Q: What is the target, and where does the binder sit?

A: It is a bacterial ASCH domain-containing protein, and the binder, a helical minibinder of 69 residues, sits on a site made mostly of loops. Every structure and every effect on binding described here is computed, not measured.

Q: Here is the target sequence: MPRSALSIVKPAVDDIVAGRKQVEIRSWAPPFLPLLDLVLVQNTIFLRQDGQEDPDGIALAWVDVVGVHDWTPDEARAQGKQWCAGYVCWELTNVRAIDPPFPCVARRGIYALTDYSVKVS

And the starting binder: NKEEKVEEIRELAIEHGLNAENISNFALYMLNKAKSDEQKVEVAETMIRLIKEGKSADEIYDVIEKLVA

In silico complex, binder last:
Amino acid sequence: MPRSALSIVKPAVDDIVAGRKQVEIRSWAPPFLPLLDLVLVQNTIFLRQDGQEDPDGIALAWVDVVGVHDWTPDEARAQGKQWCAGYVCWELTNVRAIDPPFPCVARRGIYALTDYSVKVS
Amino acid sequence: NKEEKVEEIRELAIEHGLNAENISNFALYMLNKAKSDEQKVEVAETMIRLIKEGKSADEIYDVIEKLVA
């Protein structure tokens, strides 16, 4: 089964791997829970619309998404971010760095890595 | 109030036939990328103006990205 991937603009995946970031904030919920073995692709530009890609994505980590909760103003303040209604936090756990990281094309939403083989060197 | 500005942007996007989720996600990203309160106000007010003028989403994104760059 090809693995599912989610793209996040740098440096968010570095922060997740380092333990500085424990949630991902999105205006949409995971399609199902738990979402196991989700590949996090760190990319360089904000993907604005469907069909836009970033060819400079790097697969940096696997995570499990085990829950979701409403993003609160207190939580946003603690994160140093401006809050907006309508966002949820994806609860990330079991963070595992990919070693070595591998390049891939970053896409919007949840997508399959069917175009690439995961390589371990 | 920055919260009220993103909500205003979302509502205007709906009114003008733009994808409200895409527009609000972009606005929030850019407001959190902006380096000063003055730049945040400029981003929000410029987005509101461009939406009211009937600009396309791509036109809006391009202007705002250059503004924050």

Each trial makes one mutation in the working design, meaning the best binder so far. Is the Lys2 to Met variant worse at binding than the start?

A: No, it is predicted to be better, and it becomes the working design. Both side chains lie against target Gln82 from helix 1. Methionine may suit that contact because it offers similar reach without a charge.

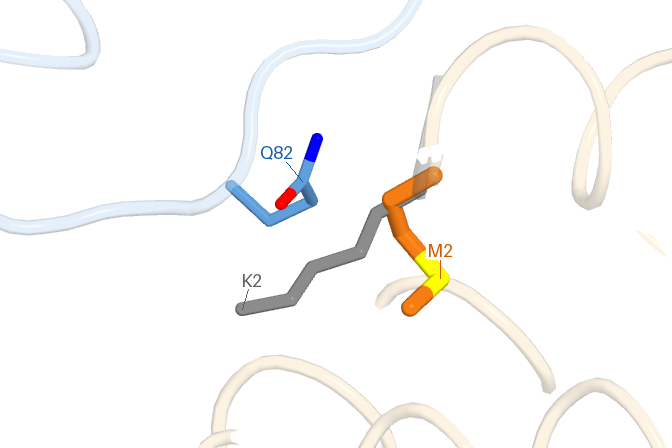
Lys2 to Met beside target Gln82, with the old side chain gray, the new one orange and the target's residues blue. Throughout, dashed lines are the polar contacts of just the one model drawn; the text counts only contacts that most of the models share.

Q: Suppose Asn25 to Asp were present. Would this be a poorer binder?

A: No, a better one by prediction, and the mutation is carried forward with Met2. On helix 2, asparagine hydrogen-bonds to target Ser27 and Tyr87. Aspartate gives up Ser27, bonds to Tyr87 through side chain and backbone, and shifts its packing from Tyr87 to target Phe46. Binder Ser24 and Leu31 gain contacts while binder Leu28 and Asn32 lose some, so the benefit may come from the helix settling differently.

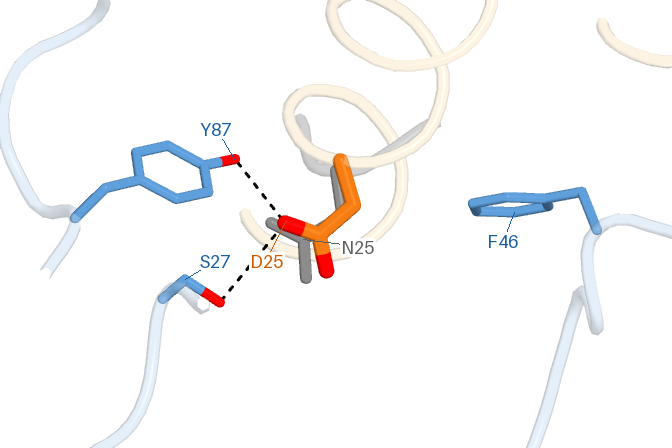
Asn25 to Asp, with target Ser27, Phe46 and Tyr87.

Q: Is Arg10 to Met an upgrade?

A: No, more of a sidegrade in the model, so Arg10 stays. In the working design this helix 1 arginine has no steady partner. Methionine reaches target Cys84, apparently to little effect.

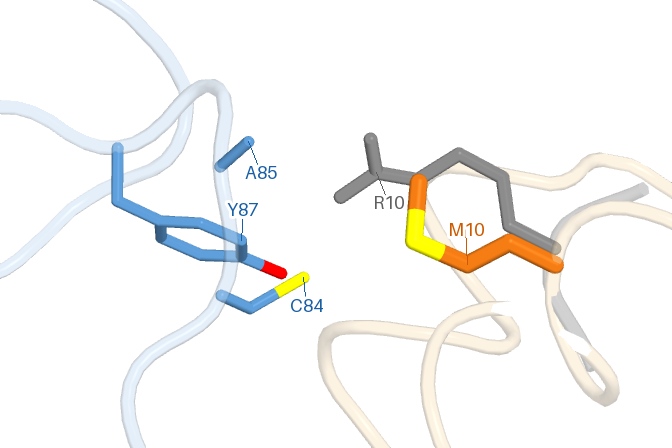
Arg10 to Met, with target Cys84, Ala85 and Tyr87.

Q: In deciding what to keep, should we expect Asn22 to Asp to bind worse?

A: Yes, it is expected to bind worse than the working design. A hydrogen bond from helix 2 to target Arg108 becomes a salt bridge, but binder Asp25 loses touch with target Phe46. Another negative charge near binder Glu21 and Asp25 may cost more than the bridge returns.

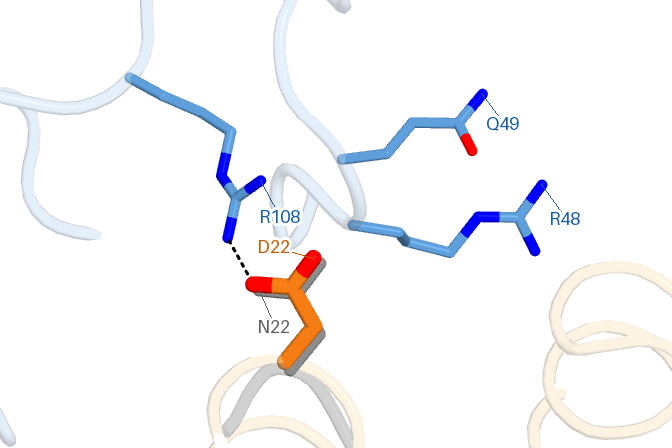
Asn22 to Asp, with target Arg48, Gln49 and Arg108.

Q: Assess whether Val6 to Met damages binding.

A: It does; predicted binding suffers. Either helix 1 side chain meets target Cys84, but with methionine, binder Ser24, Asp25 and Asp58 lose contacts with target Tyr87, Phe46 and Arg48, respectively. The longer side chain may nudge the binder out of position.

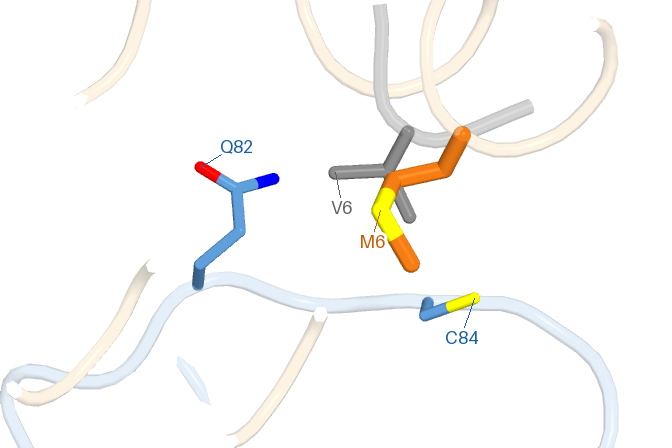
Val6 to Met, with target Gln82 and Cys84.

Q: Is binding impaired by Ser24 to Phe?

A: Yes, severely, according to the prediction. The helix 2 serine hydrogen-bonds to target Tyr87. Phenylalanine instead lies against target Cys84 and Tyr87, with a backbone hydrogen bond to the latter. These contacts do not explain the drop, though the ring may be too bulky here.

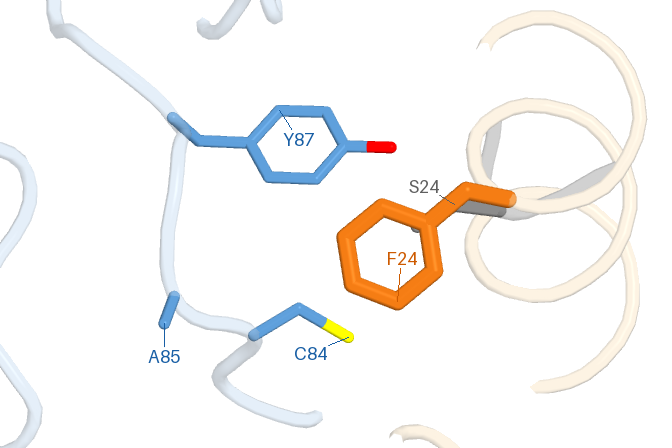
Ser24 to Phe, with target Cys84, Ala85 and Tyr87.

Q: Is the Leu31 to Val variant worse at binding than the working design?

A: Yes, it is modelled as worse. Valine still touches target Gln82 from helix 2, but binder Ser24 and Asp25 lose hydrogen bonds to target Tyr87, and Asp25 leaves target Phe46. Perhaps the helix shifts to bring the shorter side chain into contact.

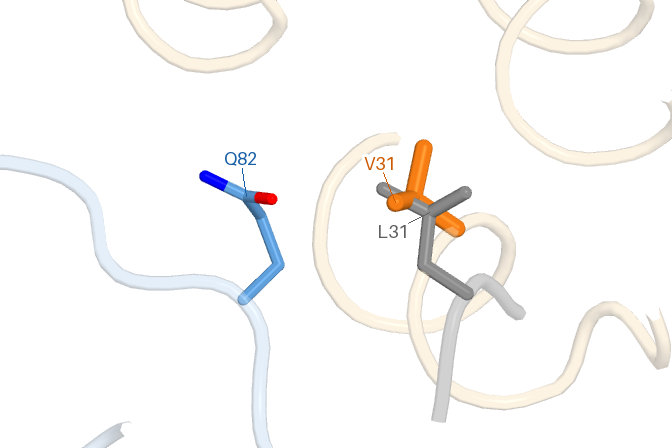
Leu31 to Val, with target Gln82.

Q: Suppose Met2 to Gln were present. Would the binder be poorer?

A: Yes, it is predicted to be poorer. Glutamine keeps the contact with target Gln82 and is about as long as methionine, which suggests that a nonpolar side chain serves this contact better.

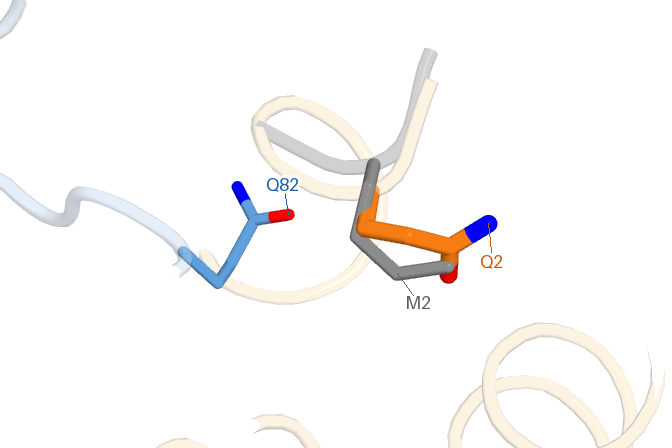
Met2 to Gln, with target Gln82.

Q: Is Asp62 to Asn an upgrade?

A: No, a large predicted downgrade. On helix 4, the salt bridge to target Arg48 becomes a hydrogen bond, and binder Asp58 loses its own bridge to that arginine. Asparagine has nearly the shape of aspartate, so the missing charge is the likely cause.

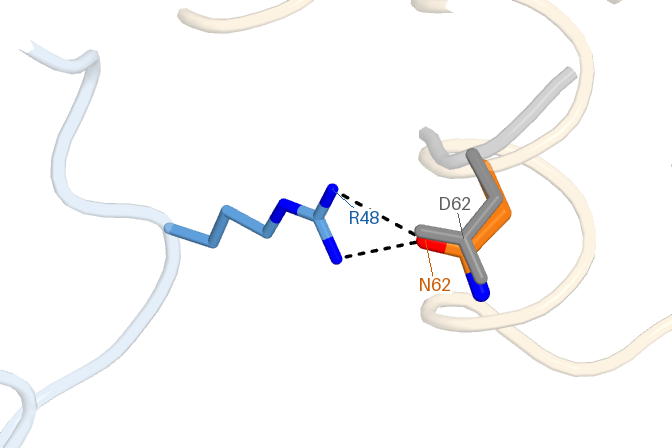
Asp62 to Asn, with target Arg48.

Q: As a candidate to keep, should the Asp62 to Lys variant bind worse?

A: Yes, far worse than the working design in the model. Lysine finds no stable partner, and the bridges from binder positions 58 and 62 to target Arg48 both vanish. Its positive charge probably repels the arginine as well.

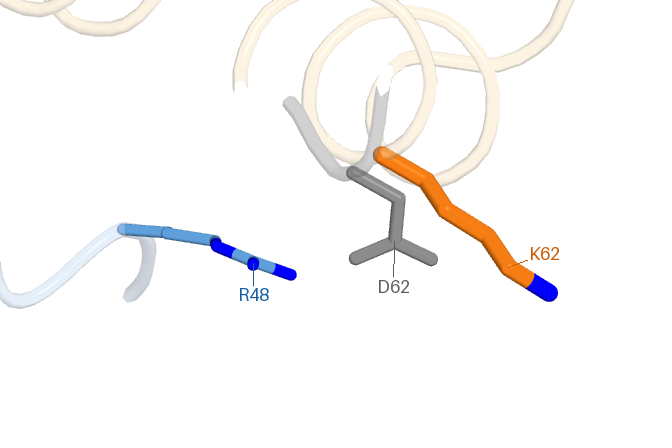
Asp62 to Lys, with target Arg48.

Q: Assess whether Asp62 to Leu damages binding.

A: It does; computed binding suffers greatly. Leucine only grazes target Arg48, and the same salt bridges disappear. A hydrophobic side chain seems no substitute for charge pairing.

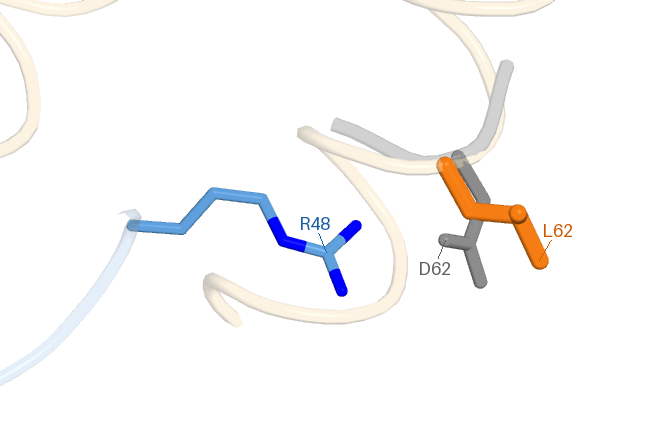
Asp62 to Leu, with target Arg48.

Q: Is binding impaired by Asp62 to Ala?

A: Yes, heavily, in the prediction. Alanine makes no lasting contact, and binder Asp58 again loses target Arg48. Since even a small side chain fares badly, lost charge explains this position better than crowding does.

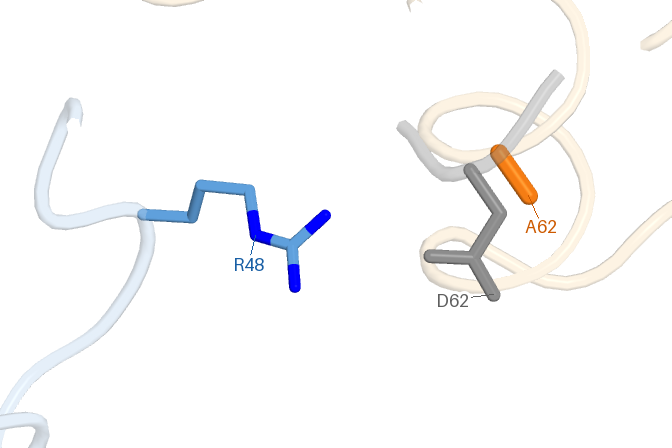
Asp62 to Ala, with target Arg48.

Q: Is the Phe26 to Val variant worse at binding?

A: Yes, it is predicted to be far worse. Valine still meets target Phe46 from helix 2, but binder Asp62 and Glu65 lose their salt bridges to target Arg48. The aromatic ring may both cover Phe46 and help position helix 4, and a new hydrogen bond from binder Asp58 to target Gln49 does not appear to compensate.

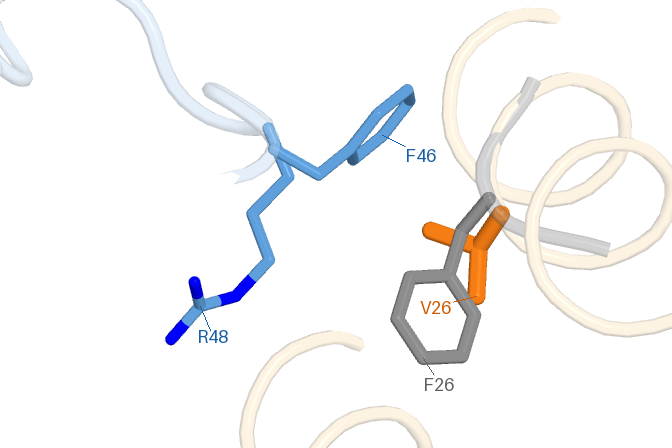
Phe26 to Val, with target Phe46 and Arg48.

Q: Suppose Val6 to Asp were present. Would that make a poorer binder?

A: Yes, a poorer one, as modelled. Aspartate still touches target Cys84, but binder Leu28 trades target Gln82 for target Trp71. Burying a charge is generally costly, and together with the methionine result this suggests a preference for something compact and nonpolar.

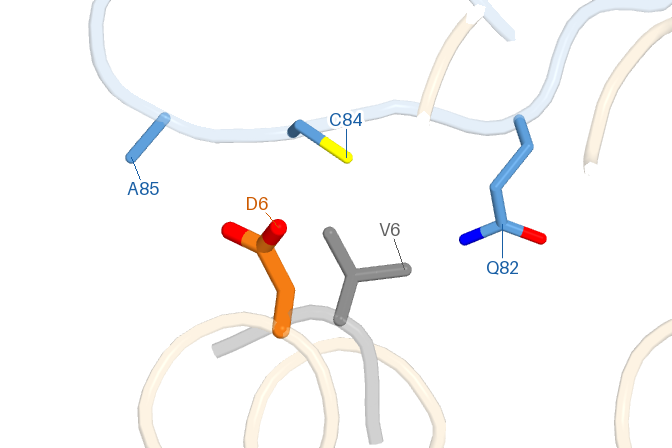
Val6 to Asp, with target Gln82, Cys84 and Ala85.

Q: Is Leu28 to Gly an upgrade?

A: No, a steep computed downgrade. From helix 2, leucine nestles among target Gln82, Cys84 and Tyr87. The glycine variant cannot be placed reliably on the target, so its contacts are unknown. Removing the side chain probably takes away an anchor and may loosen the helix.

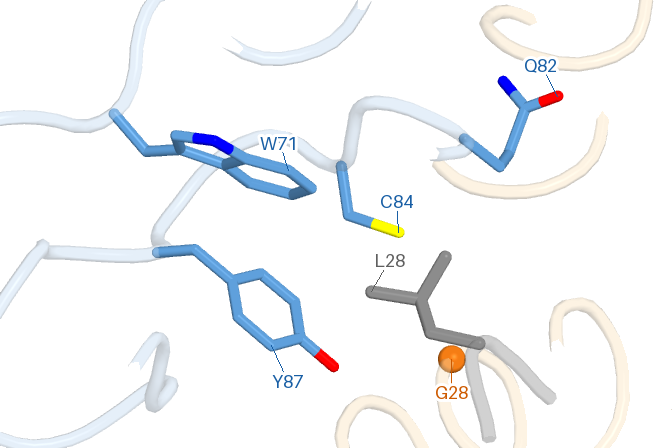
Leu28 to Gly, with target Trp71, Gln82, Cys84 and Tyr87.

Q: Before choosing whether to keep Met2 to Asn, should we expect it to bind worse?

A: Yes, the prediction puts it below the working design. Asparagine hardly reaches target Gln82, where methionine rests. It is probably too short as well as too polar.

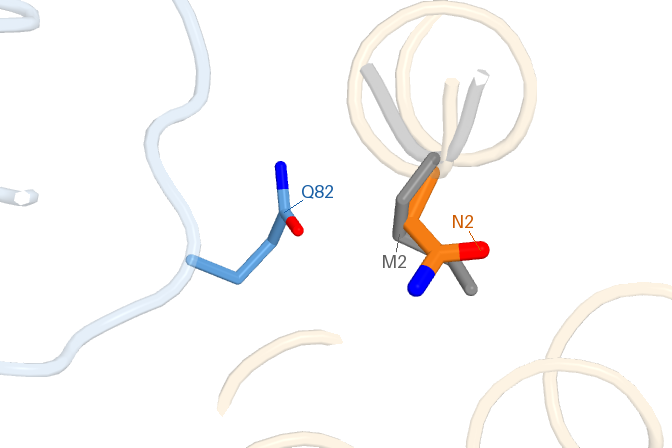
Met2 to Asn, with target Gln82.

Q: Assess whether Glu65 to Gln damages binding.

A: It does; modelled binding falls sharply. This helix 4 residue exchanges its salt bridge with target Arg48 for a hydrogen bond. With size preserved and no other contacts changing, charge again seems to be what matters.

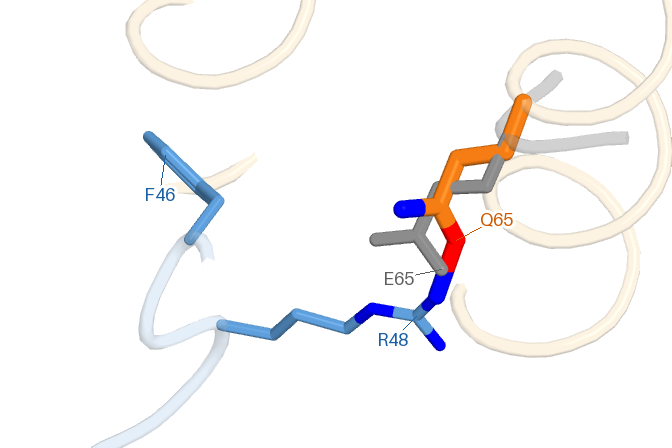
Glu65 to Gln, with target Phe46 and Arg48.

Q: Is binding impaired by Leu28 to Ile?

A: Yes, it is predicted to be badly impaired. Isoleucine retains target Gln82 and Cys84 but misses Tyr87, and binder Ser24 and Asp25 rearrange their contacts with that tyrosine. The two side chains are isomers, so this spot appears to depend on shape as well as hydrophobicity.

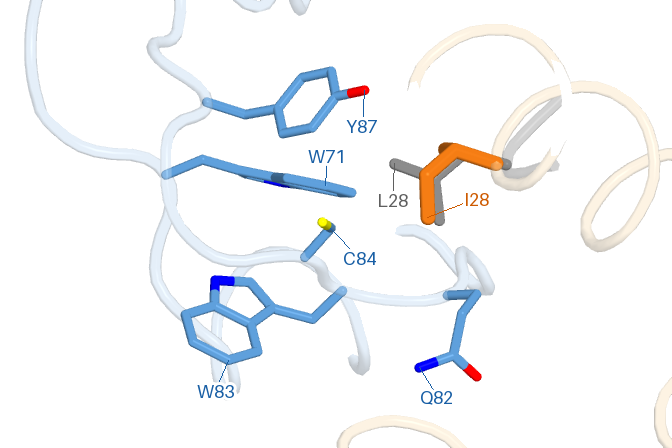
Leu28 to Ile, with target Trp71, Gln82, Trp83, Cys84 and Tyr87.

Q: Is the Ser24 to Val variant worse at binding than the working design?

A: No, it is predicted to be far better, and it becomes the working design. Serine's hydrogen bond to target Tyr87 gives way to nonpolar packing against that residue. Valine plausibly fills a space too tight for phenylalanine.

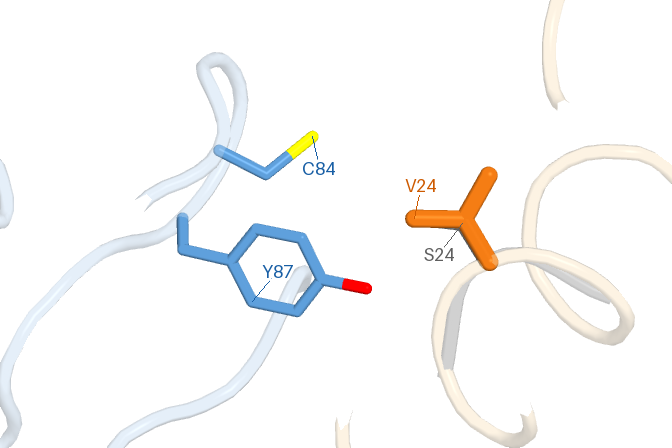
Ser24 to Val, with target Cys84 and Tyr87.

Q: Which design is best overall?

A: The one combining Lys2 to Met, Asn25 to Asp and Ser24 to Val. It is predicted to bind far better than the start, and its interface is modelled with confidence.

Its sequence is: NMEEKVEEIRELAIEHGLNAENIVDFALYMLNKAKSDEQKVEVAETMIRLIKEGKSADEIYDVIEKLVA

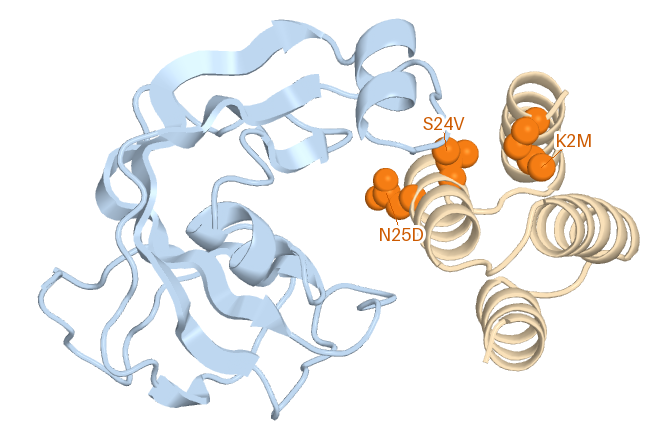
The whole final complex, with the target pale blue, the binder pale orange and the side chains that differ from the start as orange spheres.

Q: What does this target want from a binder?

A: The predictions favor negative charge around target Arg48, supplied by binder Asp58, Asp62 and Glu65 on helix 4. At positions 62 and 65, even the matching amide is very costly.

On helix 2 they favor closely fitted packing: binder Leu28 among target Gln82, Cys84 and Tyr87, aromatic Phe26 on target Phe46, compact Val24 on target Tyr87, and Leu31 reaching target Gln82. Among that helix's polar residues, they prefer aspartate at 25 but neutral asparagine at 22. On helix 1 they favor a long nonpolar methionine at 2 and a small valine at 6.

They argue against neutralizing the helix 4 acids, shrinking positions 26, 28 or 31, changing the branching at 28, placing a bulky ring at 24, making position 2 polar, or adding length or charge at 6. A new contact, even a salt bridge, does not by itself improve predicted binding, so judge each mutation by what happens across the whole interface.